Interviewer: What chemical problem does this site pose?

Designer: The target is an ASCH domain-containing protein from Actinomycetes. The face in question crowds acidic residues, arginines and a lysine around exposed aromatic rings, so a binder must cover greasy surface among charges of both signs. Everything said here about structure or outcome is a model's prediction; no experiment stands behind it.

Interviewer: Here are the sequences, each chain numbered sequentially from its first residue.

Target: MTLRVLSIRQPWAWAIFHAGKDIENRGWMTDYRGTIAIQAGKNPAPGAREKLHAMGIDVPDSLPTCVVLGVVDLADIVKESASRWAVDDHWHWQFTNPRPLDDPVPLLGRQSLFRAPADVEQAVMAQL

Starting VH and VL: VH: QVQLQESGPGLVAPSQSLSITCTVSGFPLTKHTLNWVRQPPGKGLEWLGMIDRRGTTTYNSALKSRLSISKDNSKSQVFLKMNSLHTDDTARYYCARDNLNGTLYWGQGTTVTVSS VL: DIVLTQSPASLSASVGETVTITCRASGNTENVLAWYQQKQGKSPQLLVYYADELEDGVPSRFSGSGSGTQYSLKINSLQPDDFGSYYCQHYYFQGTFGGGTKLEIK

Predicted complex (target, then binder):
């Protein structure tokens, strides 16, 4: 069973582990449920810092990129959500049990829910 | 072992309704998304719609007004209903389960002919 | 809604040749794009998922590539068993298939 990875742009990836972000918005879905790794992408999400500040959330000035930040459990994916994190016209990926890594593991991002390289999976799983 | 078996009427008259049942085994409908796809003779594949694990449906927008997808989790059955048939609805009708990567695992399909 | 346009609609090739089939999307698919092979009278069979990941048991002469709106399926060193129809698919709220490509022996 290979660890699957989802790439998310900062600061949204940080918010999953540190600001209670429990919804990821995607145009696609999967029937996979269970643990996934969250990879912080190279490029920041435009406007996201401002949105987090408007929500009363202090975002650190510098955030790690091109690393696996931690793992979550993908509990469900739903089309309609009342969560403050949900964006209309998306599939809403519901995350629980965020577990940040003490030592983020280097990994370049990819689209989709991709397979972790074996060495990355080993380094991630060793910290859990 | 995962199996999907479509059962339909074979021949239906125009203006009537089509009902097809997909009976599944080897997995629970409470954890999987099921799709309906059709293929007219000699033509390409056309996605009709789907029903997710929670019972939420999504339909091909061009056909939405004529389609209804439902399921019975306890009987392991998914249902397709299509109203107001015309001869262009002649096709092989497939049910297909989503794989975990979002791709389709296909049944064998059942042929429906719409003819007077 | 994303529209998938496959080209060519049909293709003739000889055993041993390499062919490429393309799928163009009207919007970004986030690489959630699959390729299926359908042989005469059979159900479609998965070849490639997530644009470039080969399904287990599929020969390595098949490969997928692309990103954004442009995707390709490449078949190296065609075998007699490779002739049939090929479809791309994307799943963005609605399932969408390309129009198909019929690959025929020359």
């Amino acid at each position: 069973m290979t660890l699957r990875v989802l790439s998310i742009r900062q600061p949204w990836a940080w918010a999953i582990f540190h600001a209670g972000k429990d919804i990821e918005n995607r145009g696609w879905m999967t029937d996979y449920r269970g643990t996934i790794a969250i990879q912080a992408g190279k490029n920041p999400a435009p406007g996201a810092r401002e949105k987090l500040h408007a929500m009363g959330i202090d975002v650190p000035d510098s955030l790690p990129t091109c690393v696996v930040l931690g793992v979550v459990d993908l509990a469900d994916i739903v089309k309609e959500s009342a969560s403050r994190w949900a964006v209309d016209d998306h599939w809403h990926w519901q995350f629980t049990n965020p577990r940040p890594l003490d030592d983020p593991v280097p990994l370049l991002g990819r689209q989709s829910l991709f397979r972790a390289p074996a060495d990355v999976e080993q380094a991630v799983m060793a910290q859990l | 072992q995962v199996q999907l078996q479509e059962s339909g009427p074979g021949l239906v008259a125009p203006s009537q309704s089509l009902s097809i049942t997909c009976t599944v085994s080897g997995f629970p409908l409470t954890k999987h998304t099921l799709n309906w796809v059709r293929q007219p003779p000699g033509k390409g594949l056309e996605w009709l719609g789907m029903i997710d694990r929670r019972g939420t449906t999504t339909y091909n927008s061009a056909l939405k007004s004529r389609l209804s997808i439902s399921k019975d989790n306890s009987k392991s059955q998914v249902f397709l209903k299509m109203n107001s048939l015309h001869t262009d609805d002649t096709a092989r009708y497939y049910c297909a389960r989503d794989n975990l990567n979002g791709t389709l695992y296909w049944g064998q399909g059942t042929t429906v002919t719409v003819s007077s | 809604d994303i529209v998938l346009t496959q080209s060519p609609a049909s293709l003739s090739a000889s055993v041993g040749e390499t062919v490429t089939i393309t799928c163009r999307a009207s919007g970004n698919t986030e690489n959630v794009l699959a390729w299926y092979q359908q042989k005469q009278g059979k159900s479609p069979q998965l070849l490639v998922y997530y644009a470039d990941e080969l399904e287990d048991g599929v020969p390595s002469r098949f490969s997928g590539s692309g990103s954004g709106t442009q995707y390709s399926l490449k078949i190296n060193s065609l075998q007699p068993d490779d002739f049939g129809s090929y479809y791309c698919q994307h799943y963005y709220f609605q399932g969408t298939f390309g129009g198909g490509t019929k690959l025929e022996i020359k």

Interviewer: The first variant joins R54H + D98N, both in VH. What do the old residues do?

Designer: Arg54 forms a salt bridge with target Asp76 and packs on Val78. Asp98 sits close to target Asp31, acid facing acid. With both mutations, the modelled interaction gets much stronger, so both carry forward. His54 keeps a hydrogen bond to Asp76, while Asn98 only grazes Met29 and Asp31. Relief of the repulsion at Asp31 probably helps, though the pair can't be separated.

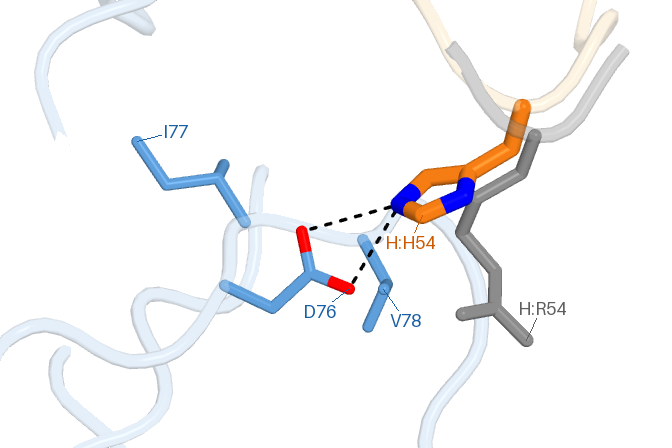
VH R54H beside target Asp76, Ile77 and Val78, with the old side chain in gray, the new one in orange and the target in blue. Each close-up shows one of several predicted models, with close polar atoms joined by dashes; the text counts only contacts that most of the models share.

Interviewer: Next, VH T33D + VL Y92L. What is at stake?

Designer: Thr33 hydrogen-bonds to target Asp31 through both backbone and side chain, and Tyr92 lies against Gly27. The modelled interaction gets far weaker, and the predicted pose is too uncertain to read contacts from. An acid placed at Asp31 likely repels it; the leucine's share is unknown.

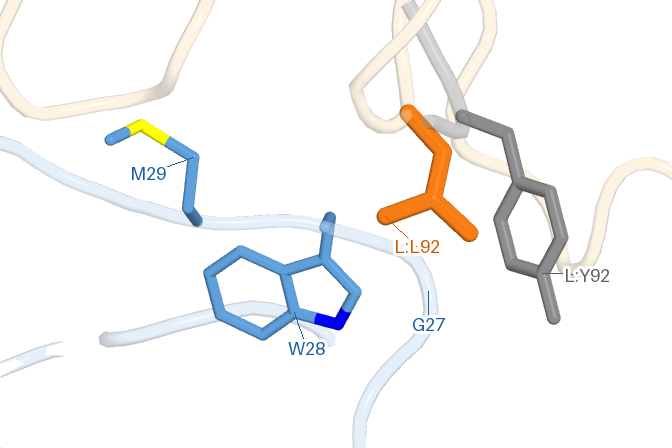
VL Y92L, laid onto the earlier design's pose, near target Gly27, Trp28 and Met29.

Interviewer: Back on the best design so far, what about VH R53S + L100H?

Designer: Arg53 reaches the backbone of target Asp31 with a hydrogen bond and stacks against Arg33, despite the like charges. Leu100 packs on Asp31 and Tyr32, and its backbone bonds to Thr30. This variant also falls far behind in the predictions. Ser53 finds no lasting contact, and His100 keeps only the backbone bond. Serine is probably too short to replace arginine's reach.

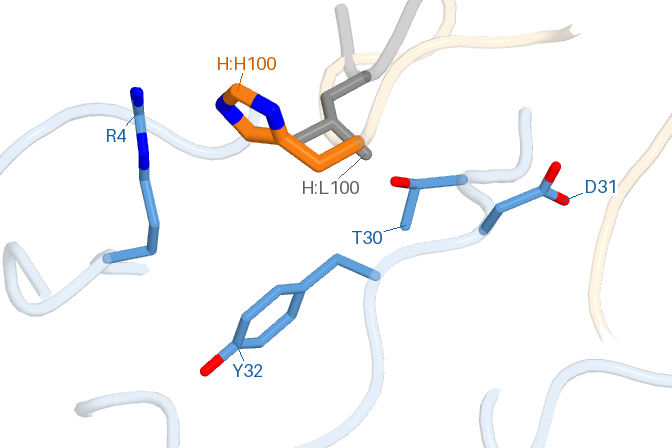
VH L100H near target Arg4, Thr30, Asp31 and Tyr32.

Interviewer: And VH R53Y + H54N, which changes two neighbours at once?

Designer: That puts Arg53's bond to Asp31 and His54's bond to Asp76 in play together. Again the modelled interaction gets far weaker, with no trustworthy pose to inspect. Tyrosine lacks arginine's positive charge, which may matter beside these acids, but asparagine could be equally to blame.

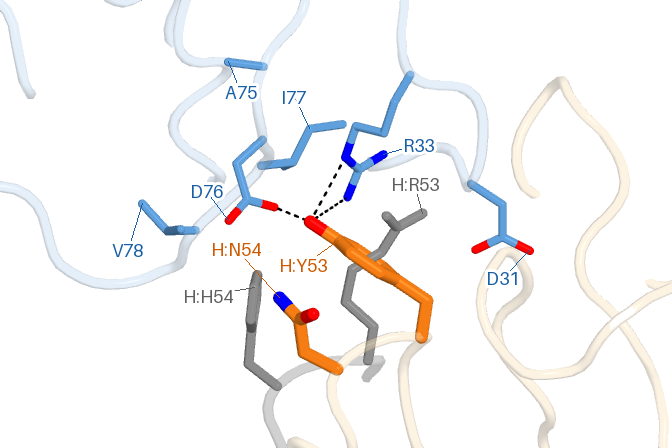
VH R53Y and H54N among target Asp31, Arg33, Ala75, Asp76, Ile77 and Val78.

Interviewer: Suppose R53S returns with a different partner, VL D52L?

Designer: Arg53 has the same role as before, while VL Asp52 merely brushes target Gln111 in this model. The modelled interaction gets weaker, though the drop is less severe than the last time R53S appeared. Ser53 again holds nothing steadily, and Leu52 still only brushes Gln111. The loss of arginine's reach is the likelier cause.

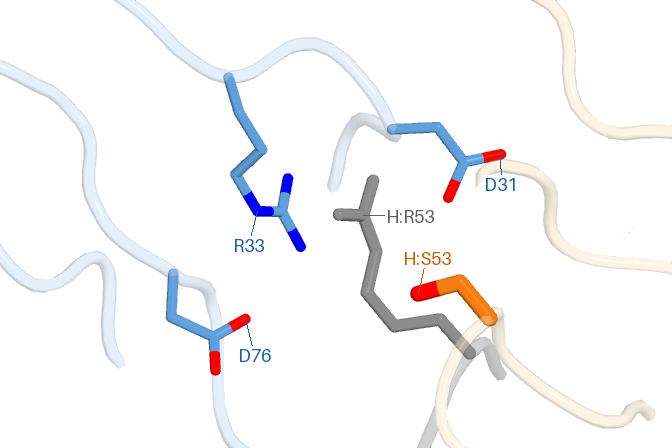
VH R53S near target Asp31, Arg33 and Asp76.

Interviewer: Now a larger ring at position 54: VH H54Y + VL E30K.

Designer: His54 bonds to and packs on Asp76; VL Glu30 lightly touches Gln111. The result is a weaker modelled interaction. Yet Tyr54 keeps the Asp76 contacts and adds packing on Val78, and Lys30 touches Gln111 much as glutamate did. The contacts don't explain the loss.

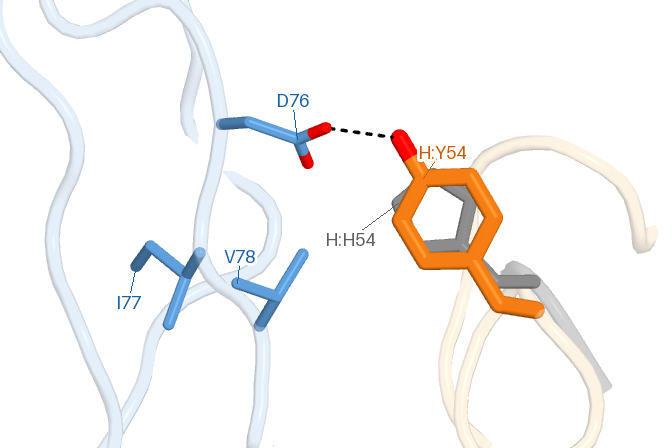
VH H54Y near target Asp76, Ile77 and Val78.

Interviewer: What if position 54 shrinks instead, with VH H54S + N98E?

Designer: His54's hold on Asp76 is at risk, and Asn98 sits lightly by Met29 and Asp31. The modelled interaction gets far weaker, without a reliable pose. Glu98 restores a negative charge near Asp31, so repulsion is a reasonable suspicion, but the loss of histidine may contribute.

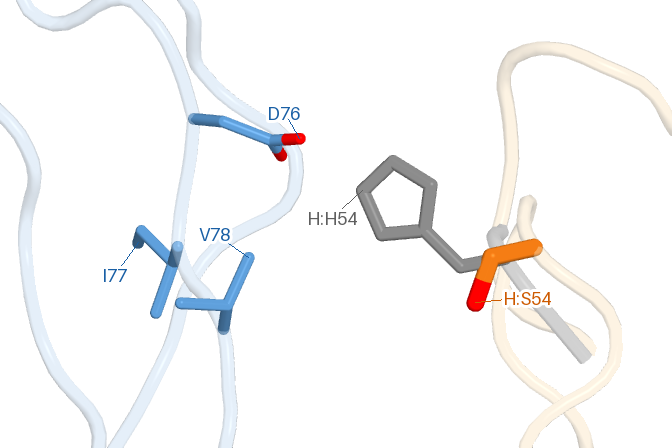
VH H54S near target Asp76, Ile77 and Val78.

Interviewer: VH T33D appears again, this time with VL F93I.

Designer: Thr33 still makes its paired bonds to Asp31. Phe93 packs on Asp89, His90 and Trp91, and its backbone pairs with that of Gly27. The prediction drops sharply once more, and the pose is unclear. Asp33 facing Asp31 is the common thread with the earlier T33D variant; what isoleucine does remains open.

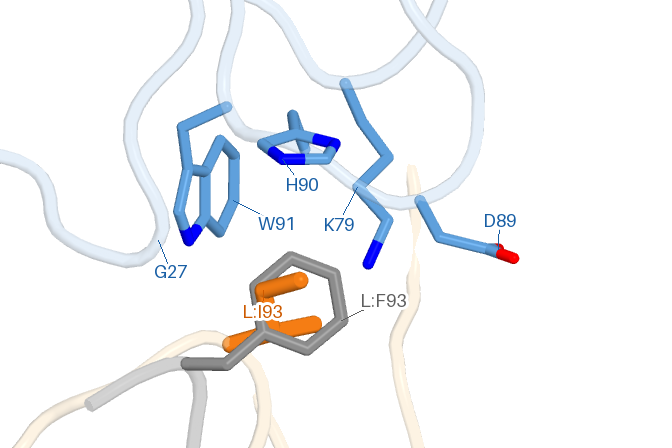
VL F93I near target Gly27, Lys79, Asp89, His90 and Trp91.

Interviewer: Then two polar positions, VH D52N + VL N31L?

Designer: VH Asp52 only skims Met29 and Trp91, whereas VL Asn31 hydrogen-bonds to and packs on Gln111. This one is much weaker too, and its contacts can't be read with confidence. Leucine's side chain can't hydrogen-bond to Gln111, which may be part of the reason.

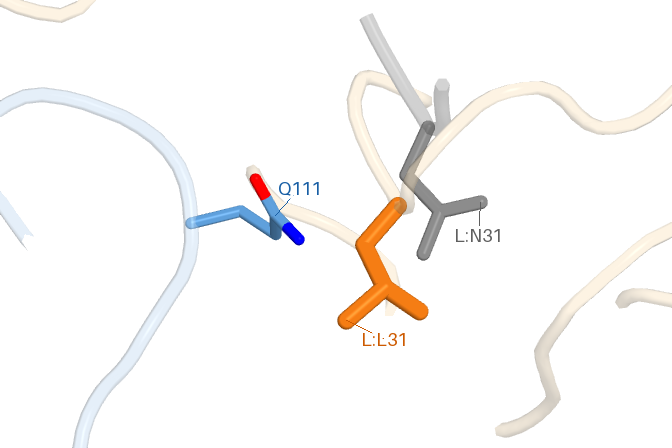
VL N31L beside target Gln111.

Interviewer: VH R53N + VL Y50V: does a polar asparagine suit the arginine's place?

Designer: Arg53 holds the Asp31 backbone, and Tyr50 packs on Ser112 while its backbone bonds to Gln111. The modelled interaction gets far weaker. Asn53 only skims Arg33 and Asp76, and Val50 packs on Gln111. A new salt bridge from VL Asp56 to Arg115 doesn't rescue it. Asparagine is probably too short here, though valine may share the blame.

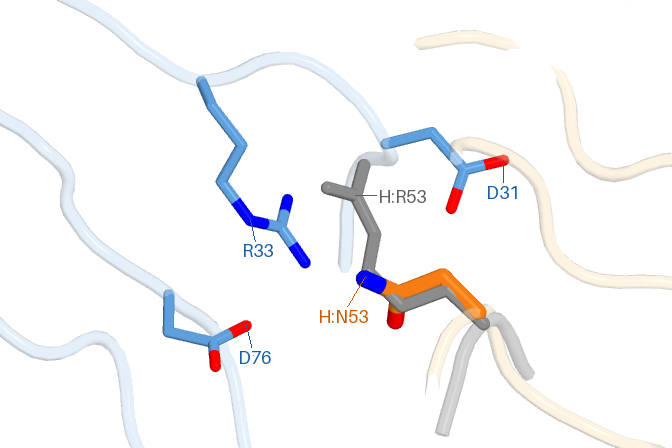
VH R53N near target Asp31, Arg33 and Asp76.

Interviewer: Next, VH K31R + T58E.

Designer: Lys31 hardly meets Asp31, while Thr58 hydrogen-bonds to target Lys79. Here the modelled interaction gets stronger, and both mutations join the best design so far. Arg31 contacts as little as lysine did; Glu58 forms a salt bridge with Lys79. That opposite charge is the likely source of the gain.

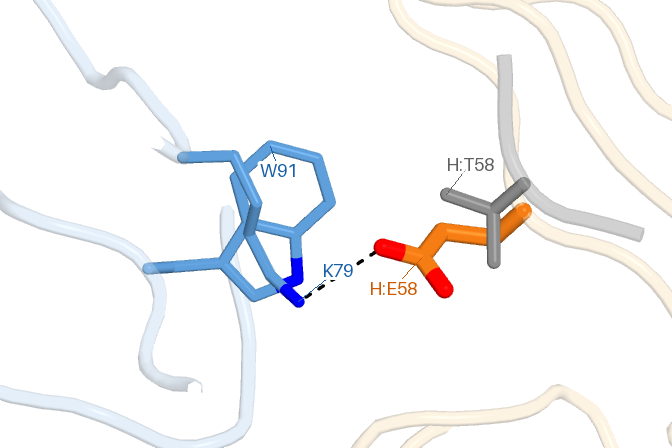
VH T58E near target Lys79 and Trp91.

Interviewer: On that new base comes VH L100M + VL Y49D. What do these two hold?

Designer: Leu100 packs on Asp31 and Tyr32, with a backbone bond to Thr30; Tyr49 hydrogen-bonds to Arg115. The modelled interaction gets stronger again, so both are kept. Met100 now packs on Arg4 and Tyr32. Asp49 has no steady contact itself, but VL Glu30 gains a salt bridge with Arg26, and VL Asn28 a bond to Gln111. An added acid may suit this arginine-rich side, though the pair hides each mutation's share.

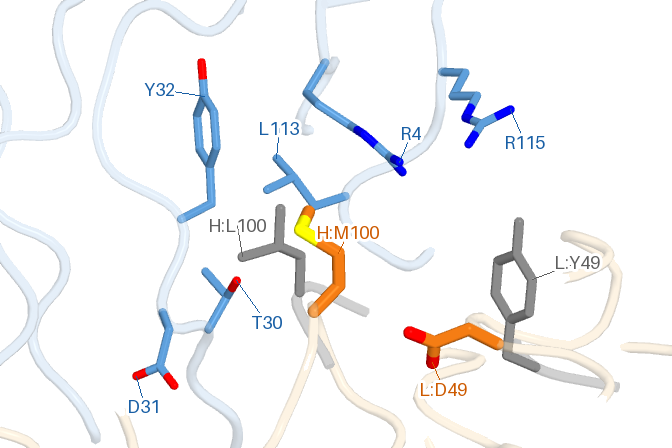
VH L100M and VL Y49D among target Arg4, Thr30, Asp31, Tyr32, Leu113 and Arg115.

Interviewer: And within VL, V32I + Y50A?

Designer: Val32 packs on Trp28; Tyr50 covers Trp28, Ser112 and Leu113. The modelled interaction stays about the same, so the best design so far stands. Ile32 reaches Ser112 as well as Trp28, while Ala50 scarcely meets Ser112. Isoleucine's extra bulk may offset the lost ring.

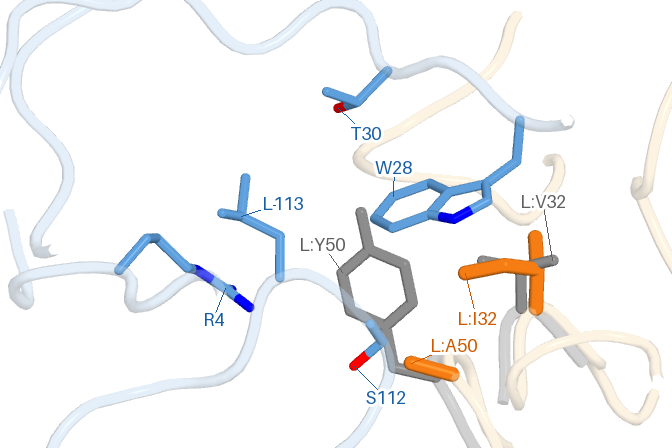
VL Y50A and V32I near target Arg4, Trp28, Thr30, Ser112 and Leu113.

Interviewer: Would aromatic rings do more, as in VH M100F + VL V32F?

Designer: Met100 lies on Arg4 and Tyr32, and Val32 on Trp28. With both rings in, the modelled interaction gets weaker. Phe100 does add Leu113, and Phe32 adds Ser112, but VH Thr56 loses its packing on Lys79 and Trp91, and VL Asn28 its bond to Gln111. The added bulk may disturb those neighbours.

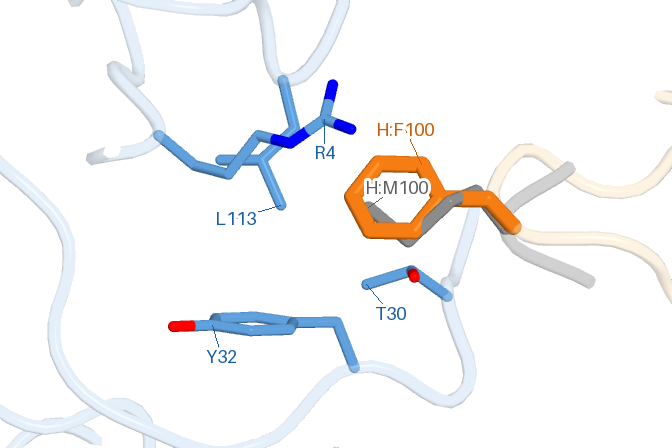
VH M100F near target Arg4, Thr30, Tyr32 and Leu113.

Interviewer: Last, VL Y50V + Y92F.

Designer: Tyr50 covers Trp28, Ser112 and Leu113; Tyr92 packs on Gly27 and Trp28. The prediction barely moves, so neither mutation is adopted. Val50 keeps only Ser112, while Phe92 holds both of tyrosine's contacts, presumably because the ring matters more than its hydroxyl.

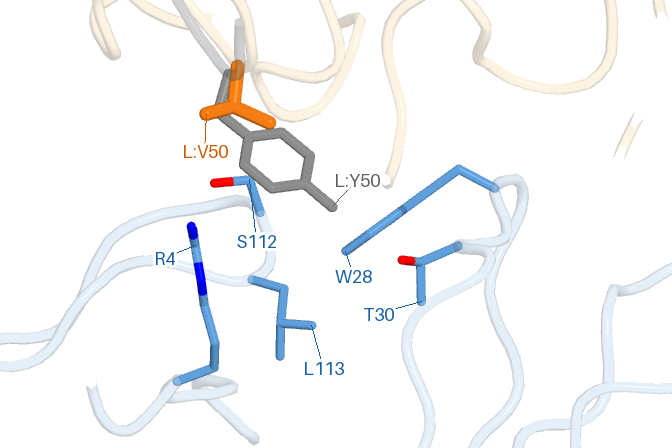
VL Y50V near target Arg4, Trp28, Thr30, Ser112 and Leu113.

Interviewer: So which design finishes on top?

Designer: The one carrying VH K31R, R54H, T58E, D98N and L100M with VL Y49D. Its modelled interaction is much stronger than the starting design's.

Final VH and VL: VH: QVQLQESGPGLVAPSQSLSITCTVSGFPLTRHTLNWVRQPPGKGLEWLGMIDRHGTTEYNSALKSRLSISKDNSKSQVFLKMNSLHTDDTARYYCARNNMNGTLYWGQGTTVTVSS VL: DIVLTQSPASLSASVGETVTITCRASGNTENVLAWYQQKQGKSPQLLVDYADELEDGVPSRFSGSGSGTQYSLKINSLQPDDFGSYYCQHYYFQGTFGGGTKLEIK

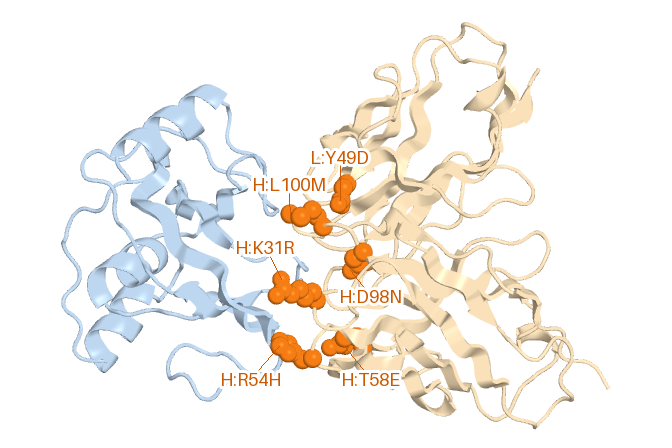
The whole final complex, target in pale blue and binder in pale orange, with side chains that differ from the start as orange spheres.

Interviewer: What does this target want from a binder?

Designer: The predictions favor matching each charge locally. Near target Asp31, VH wants Thr33, a long arginine at 53 and a neutral Asn98. Both variants with Asp33 do far worse, and serine, asparagine and tyrosine at 53 all come with losses, though always alongside another mutation. Opposite Asp76, His54 is the best choice seen; tyrosine, asparagine and serine accompany weaker predictions. Opposite Lys79, an acid at VH 58 looks favorable.

At VH 100, a flexible, nonpolar methionine is favored, while histidine and phenylalanine appear only in weaker pairs. VL Glu30 and Glu53 meet target arginines in the final model, so acids suit that side. Around Trp28, VL 50 tolerates smaller side chains in the final background, and VL 92 accepts phenylalanine for tyrosine. VL Asn31 and Phe93 are worth keeping, but with less certainty, since each was changed only once, alongside another mutation. Above all, avoid new acids beside Asp31 and short replacements for Arg53.